Nanobody edits against a Maricaulaceae toxin

The binder, a 112-residue nanobody, covered a surface of a Maricaulaceae toxin made of two helices and the neighbouring N-terminal strand, where hydrophobic side chains lay among acidic ones. All structures were computed, and changes in binding reflect how a structure prediction model rated each interface, not measurements.

Target sequence: MAEFRLSPAAITDLEGIWHDTCSDWSEQQADAYIGQLFDAFAAMAEFPLAGKAADDIRLGYRRQRCGSHVIFYRPQDFGVEIVRILHGQMLAQLHL

Starting binder, numbered sequentially rather than by an antibody scheme: EVQLVESGGGLVQAGGSLRLSCVASGISSGRLAMAWYRQPPGNERDWVATIFRRHTHYADSVKGRFTVSRDNAKNTLYLQMNSLEPEDTATYYCWDISSQIWGQGTLVTVSS

Structure prediction before any mutation:
């Protein structure tokens, strides 16, 4: 069975996303949005090649949008590693 | 300063259960994420489970057998381990991502 694993950086990204969503909206909406991200991670693990190649950013990376964020991940033998979760507006300054 | 202390390890027969605890001190309120890792003898640390807010996620090798939970009032992370197998033998560590601090580990030995 395929699994997903969160890098330390991705967990830090999730913490920021939760805090920002909670501040701008509500704790309930923050928890719901995090749930959407976790559902997306599970889907990526099931279909690791469904996202778009992101070799232009880092060789071997793939990306997929979820809500206002882009999830950067790497296919792995166990499934996928979630590397970063970045807001779409931050991609112009991205250097992974 | 953050300190993590694991406990609850020991010798158990295959099919048995154990509950591990990780007591955290020096942690600010609002902690979102903690994890369990394990290191089998002679091997690297492997990820076991993560809790982020109320979301839990497990390595495939432990799904359905292990449950992570926490008690925020006691600053304690738990790992309930059921249906233990000899392959679960390892030193178990809790990890706090925000401070990047590991506990000292607690040894679990599962005999066949």
């Amino acid at each position: 069975m395929a699994e997903f694993r969160l890098s330390p950086a991705a967990i830090t990204d999730l913490e920021g996303i939760w805090h920002d969503t909670c501040s701008d909206w509500s704790e309930q909406q923050a928890d719901a949005y995090i749930g959407q991200l976790f559902d997306a991670f599970a889907a990526m693990a099931e279909f690791p090649l469904a996202g778009k190649a992101a070799d232009d950013i880092r060789l071997g990376y793939r990306r997929q949008r979820c809500g206002s964020h882009v999830i950067f991940y790497r296919p792995q033998d166990f499934g996928v590693e979630i590397v970063r979760i970045l807001h779409g507006q931050m991609l112009a300054q991205l250097h992974l | 300063e953050v300190q993590l202390v694991e406990s609850g390890g020991g010798l158990v027969q295959a099919g048995g259960s154990l509950r591990l605890s990780c007591v955290a001190s020096g942690i600010s309120s609002g902690r979102l994420a903690m994890a369990w890792y394990r290191q089998p003898p002679g091997n690297e640390r492997d990820w076991v489970a993560t809790i982020f807010r109320r979301h839990t996620h497990y390595a495939d090798s432990v799904k359905g057998r292990f449950t992570v939970s926490r008690d925020n009032a006691k600053n304690t992370l738990y790992l309930q381990m059921n249906s233990l197998e000899p392959e679960d033998t390892a030193t178990y560590y809790c990890w706090d991502i925000s401070s990047q601090i590991w506990g000292q580990g607690t040894l679990v030995t599962v005999s066949s």

Trial 1. With binder phenylalanine 52 to tyrosine and histidine 57 to phenylalanine applied, predicted binding went down sharply. In CDR2, Phe52 had rested against target Leu14, Glu15, Trp18, Ile34 and Phe38, and His57 against target Phe4 and Phe38. The variant could not be placed reliably. A hydroxyl may fit poorly in the mostly hydrophobic site around position 52, but neither edit was isolated.

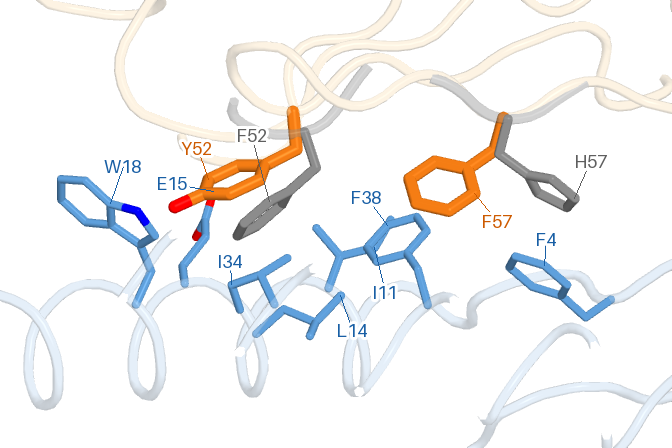
Phenylalanine 52 to tyrosine and histidine 57 to phenylalanine, overlaid on the earlier pose near target Phe4, Trp18 and Phe38, with old side chains gray, new ones orange and target residues blue. Throughout, dashed lines are the polar contacts of just the one model drawn; only those that persist from model to model count as bonds in the text.

Trial 2. Compared with the current lead, the binder carrying leucine 32 to isoleucine and arginine 53 to lysine showed a large loss of predicted affinity. CDR1's Leu32 had touched target Glu15, Trp18 and His19, whereas isoleucine missed Trp18. Lys53 kept arginine's contact with Trp18 but lost its salt bridges to target Glu27 and Asp31. Either loss could have mattered.

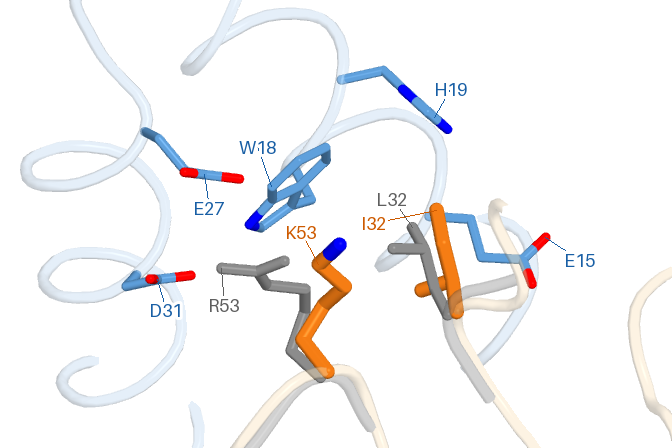
Leucine 32 to isoleucine and arginine 53 to lysine, with target Trp18, Glu27 and Asp31.

Trial 3. Histidine 57 to glycine probably made a far worse binder, according to the model. No dependable pose emerged. Glycine left no side chain to meet target Phe4 and Phe38, and its flexibility may also have loosened CDR2.

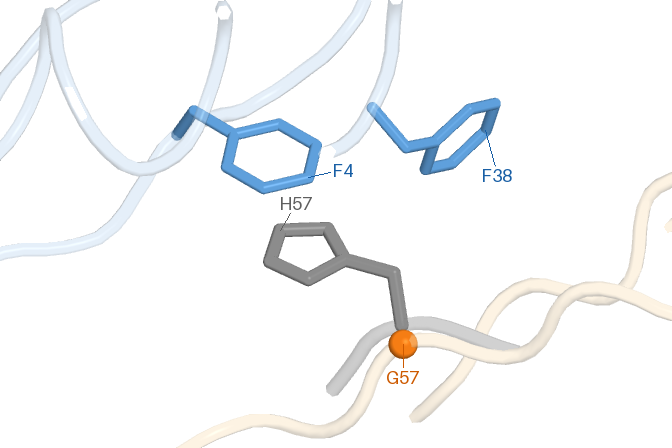
Histidine 57 to glycine, with target Phe4 and Phe38.

Trial 4. Leucine 32 to isoleucine, arginine 53 to serine and isoleucine 97 to leucine together were predicted to bind far more loosely than the current lead. Ile32 lost target His19. Ser53 hydrogen-bonded to target Asp31 but gave up both salt bridges and the Trp18 contact. In CDR3, Leu97 kept target Ile11 but lost Pro8. All three loops shed contacts, so no single cause stood out.

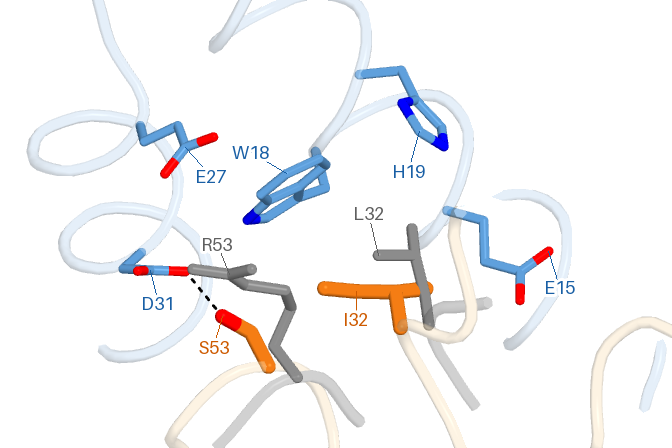
Arginine 53 to serine and leucine 32 to isoleucine, with target Trp18, His19 and Asp31.

Trial 5. The variant with phenylalanine 52 to tyrosine, arginine 53 to tyrosine and histidine 57 to methionine lost much of its predicted affinity. Its placement was too uncertain to read contacts from. It shared Tyr52 with trial 1, but also removed the positive charge facing target Glu27 and Asp31.

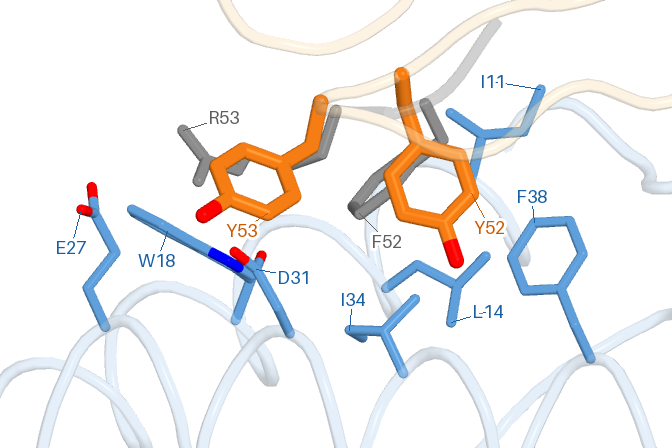
Phenylalanine 52 to tyrosine and arginine 53 to tyrosine, overlaid on the earlier pose near target Trp18, Glu27 and Asp31.

Trial 6. Leucine 32 to asparagine and phenylalanine 52 to valine rendered the modelled binder far less sticky toward the target. Again no convincing pose was found. Both original residues had leaned on target Glu15 and Trp18, and a polar amide and a small valine plausibly left that helix poorly covered.

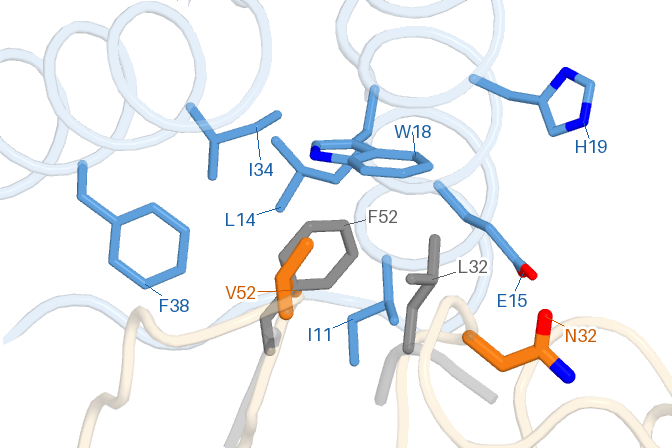
Phenylalanine 52 to valine and leucine 32 to asparagine, with target Leu14, Glu15 and Trp18.

Trial 7. When glycine 30 to isoleucine, arginine 54 to lysine and histidine 55 to phenylalanine were applied, predicted binding went up. Position 30 made no consistent contact either way, and Lys54 lay against target Asp31 as arginine had. His55 had hydrogen-bonded to the Asp31 backbone and touched target Ile34 and Phe38. Phe55 gave up that bond but spread across Asp31, Ile34, Gly35 and Phe38. Glycine leaves room on a helix for a flat ring, which may have helped, though the edits were not separated. All three entered the current lead.

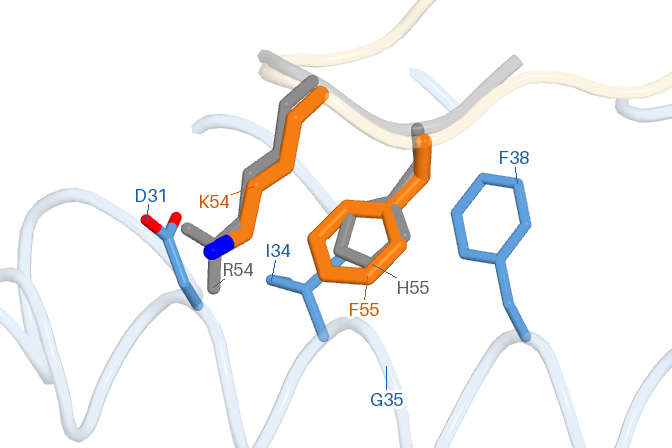
Histidine 55 to phenylalanine and arginine 54 to lysine, with target Asp31, Ile34, Gly35 and Phe38.

Trial 8. Against the current lead, the binder with phenylalanine 55 to histidine and serine 98 to proline showed a loss of computed affinity. His55 regained the backbone bond but left target Gly35. Pro98 lost serine's hydrogen bond to target Glu15 and only grazed Pro8 and Ile11. Binder Leu32 and Phe52 also came off target Trp18, and new salt bridges from binder Arg53 and Lys54 apparently did not compensate.

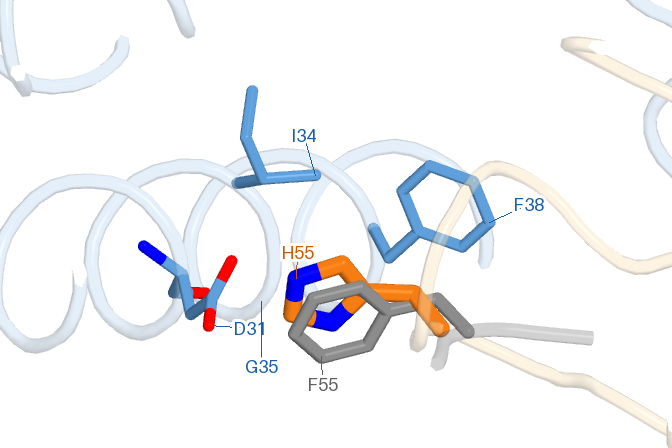
Phenylalanine 55 to histidine, with target Asp31, Ile34, Gly35 and Phe38.

Trial 9. Arginine 53 to lysine, now alone, was rated a probably worse binder. Lysine kept the target Trp18 contact and both salt bridges, losing only the close packing against Glu27. Charge alone therefore seemed insufficient, and arginine's broad, flat end may have fitted better.

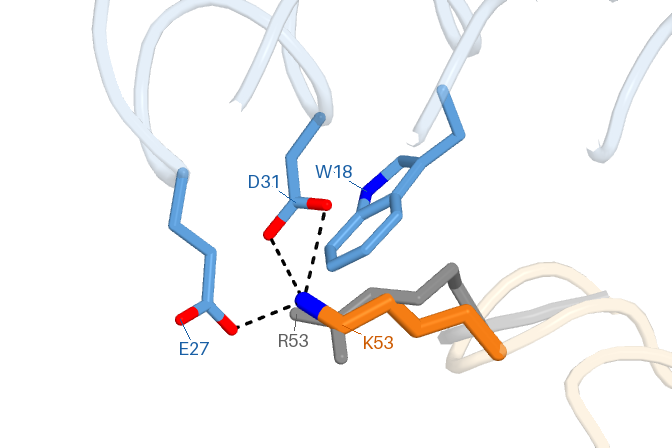
Arginine 53 to lysine, with target Trp18, Glu27 and Asp31.

Trial 10. Glutamine 100 to glutamate was probably indistinguishable from the current lead in predicted binding. This CDR3 glutamine had only brushed target Pro8, and glutamate made no lasting contact, as would be expected at the rim. The edit was not kept.

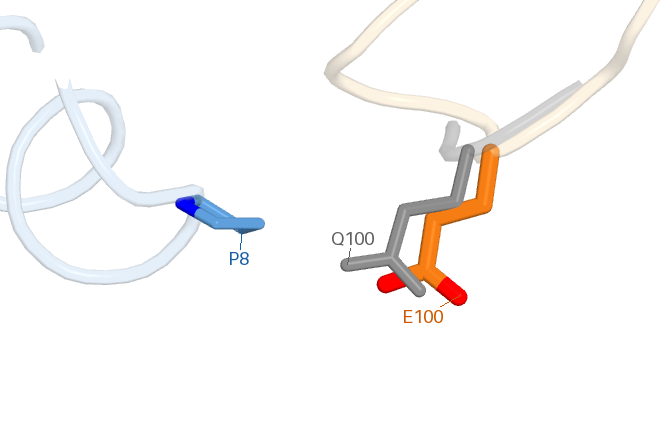
Glutamine 100 to glutamate, with target Pro8.

Trial 11. The serine 98 to tyrosine variant lost a great deal of predicted affinity. Tyrosine traded the hydrogen bond to target Glu15 for contact with Ile11, and the binder shifted. Its Leu32 left target Trp18 and His19, and its framework Trp47 left target Arg5. The bulky ring may have forced that movement.

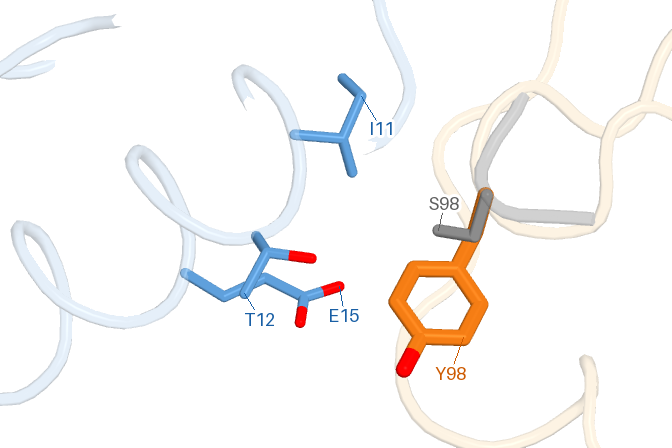
Serine 98 to tyrosine, with the old binder overlaid on the new pose near target Ile11, Thr12 and Glu15.

Trial 12. Isoleucine 97 to tyrosine and serine 98 to lysine made the binder stickier in the prediction. Tyr97 lay on target Ile11 as isoleucine had, and binder Ala33 now reached Ile11 too. Lys98 had no stable contact, so the serine's bond to target Glu15 was dispensable here. Better enclosure of Ile11 may have helped, but the contacts explained the gain only partly. Both edits joined the current lead.

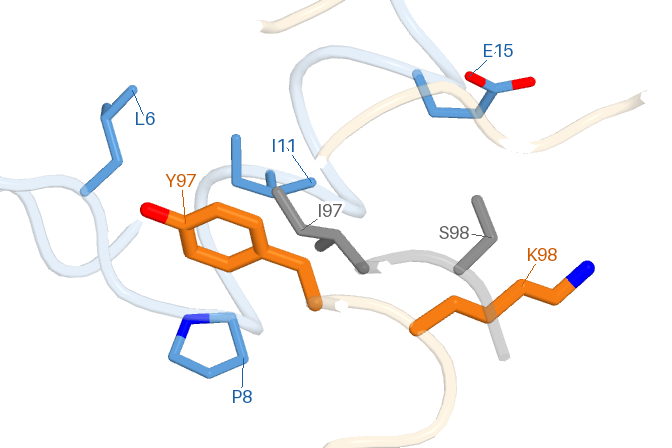
Isoleucine 97 to tyrosine and serine 98 to lysine, with target Pro8, Ile11 and Glu15.

Trial 13. With arginine 53 to asparagine and phenylalanine 55 to methionine, predicted binding went down. Arg53 by now touched only target Trp18; asparagine kept that contact and added a hydrogen bond to Asp31. Met55 retained target Gly35 and Phe38 but lost Asp31 and Ile34, while binder Phe52 came off Phe38. A flexible chain perhaps covered the helix less well than a ring, although position 53 changed too.

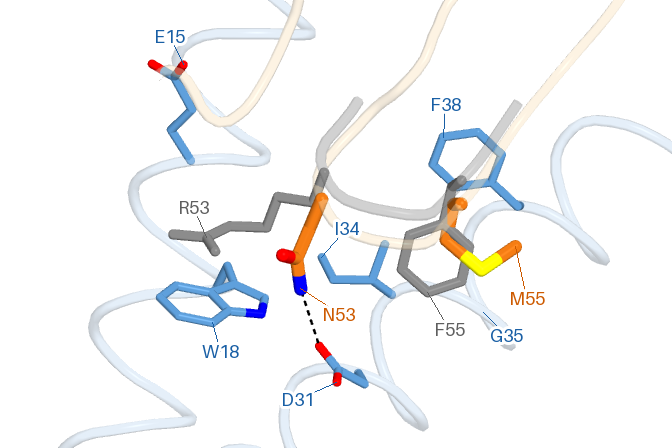
Phenylalanine 55 to methionine and arginine 53 to asparagine, with target Trp18, Asp31, Ile34 and Phe38.

Trial 14. Relative to the current lead, the binder carrying histidine 57 to asparagine showed a gain in predicted affinity. Histidine had been lying against target Phe4 and Leu6. Asparagine let go of Leu6, stayed on Phe4 and hydrogen-bonded to its backbone. An exposed strand edge offers unpaired backbone groups, which a short amide is well suited to meet. The edit was carried forward.

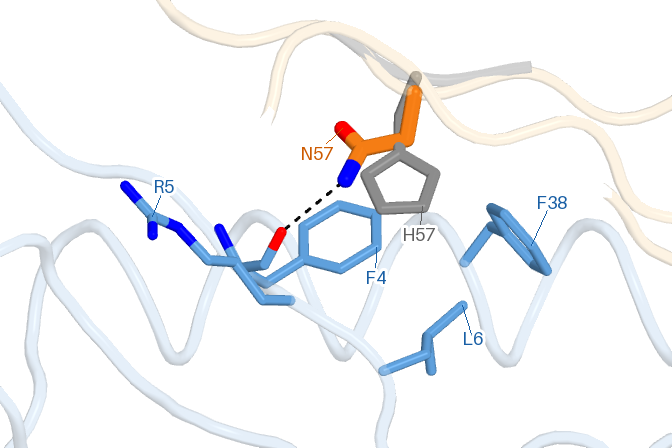
Histidine 57 to asparagine, with target Phe4, Arg5, Leu6 and Phe38.

Trial 15. Phenylalanine 52 to isoleucine, threonine 56 to serine and asparagine 57 to aspartate gave a probably much worse binder in the model. The pose moved, and Ile52 lost target Ile11, Leu14, Glu15 and Ile34, touching only Phe4 and Phe38. Position 56 skimmed Phe38 before and after. Asp57 touched Phe38 but lost the Phe4 backbone bond, perhaps because aspartate lacks the amide's donor group. Renewed salt bridges from binder Arg53 did not rescue the combination.

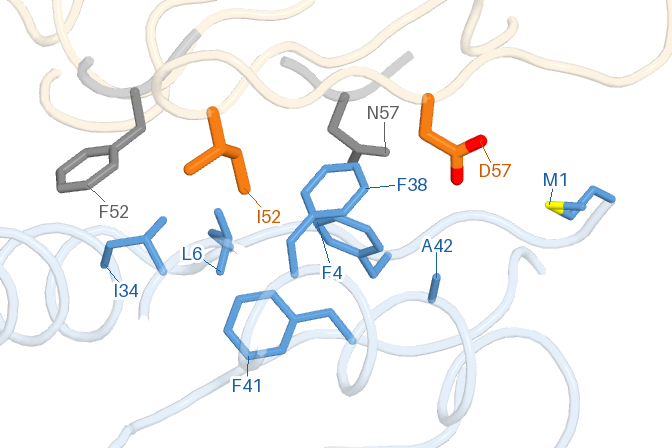
Phenylalanine 52 to isoleucine and asparagine 57 to aspartate, with target Phe4, Ile34 and Phe38.

Trial 16. Phenylalanine 55 to tyrosine left predicted binding about level with the current lead. Tyrosine covered the same target residues and added a hydrogen bond to the Asp31 backbone. Elsewhere, binder Phe52 gained target Trp18 but lost Ile11, one of several exchanges that may have cancelled out. Phe55 stayed.

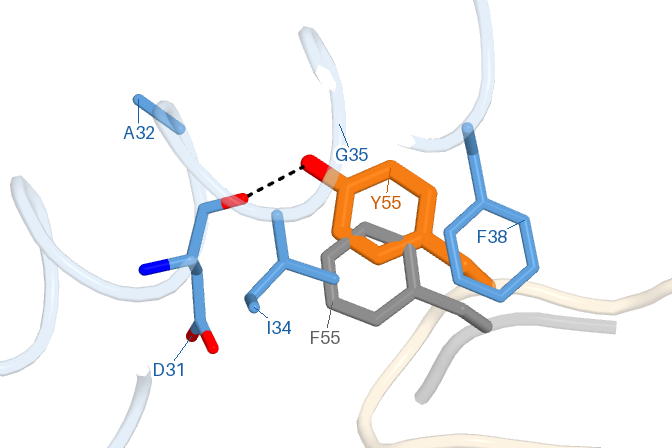
Phenylalanine 55 to tyrosine, with target Asp31, Ile34, Gly35 and Phe38.

The best design was that of trial 14, carrying Ile30, Lys54, Phe55, Asn57, Tyr97 and Lys98. It was predicted to bind far better than the start, with a confidently modelled interface.

Final binder: EVQLVESGGGLVQAGGSLRLSCVASGISSIRLAMAWYRQPPGNERDWVATIFRKFTNYADSVKGRFTVSRDNAKNTLYLQMNSLEPEDTATYYCWDYKSQIWGQGTLVTVSS

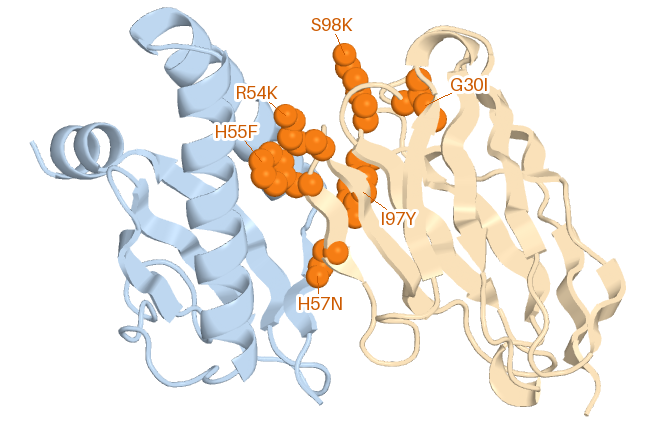
The final complex, with the target pale blue, the binder pale orange and side chains that differ from the start as orange spheres.

The predictions favored a hydrophobic core built on two CDR2 rings: Phe52 against target Ile11, Leu14, Ile34 and Phe38, and phenylalanine or tyrosine at 55 over target Gly35. They favored asparagine at 57 for the target Phe4 backbone and arginine at 53 beside target Trp18. The best design also set Lys54 against target Asp31 and Tyr97 on target Pro8 and Ile11, while framework Trp47 and Asp60 met the target's N-terminal stretch. The edits to avoid were glycine at 57, lysine at 53 and tyrosine at 98. Every replacement of Leu32 or Phe52 also fared badly, though always alongside other edits. Extra salt bridges did not make up for lost packing in the models.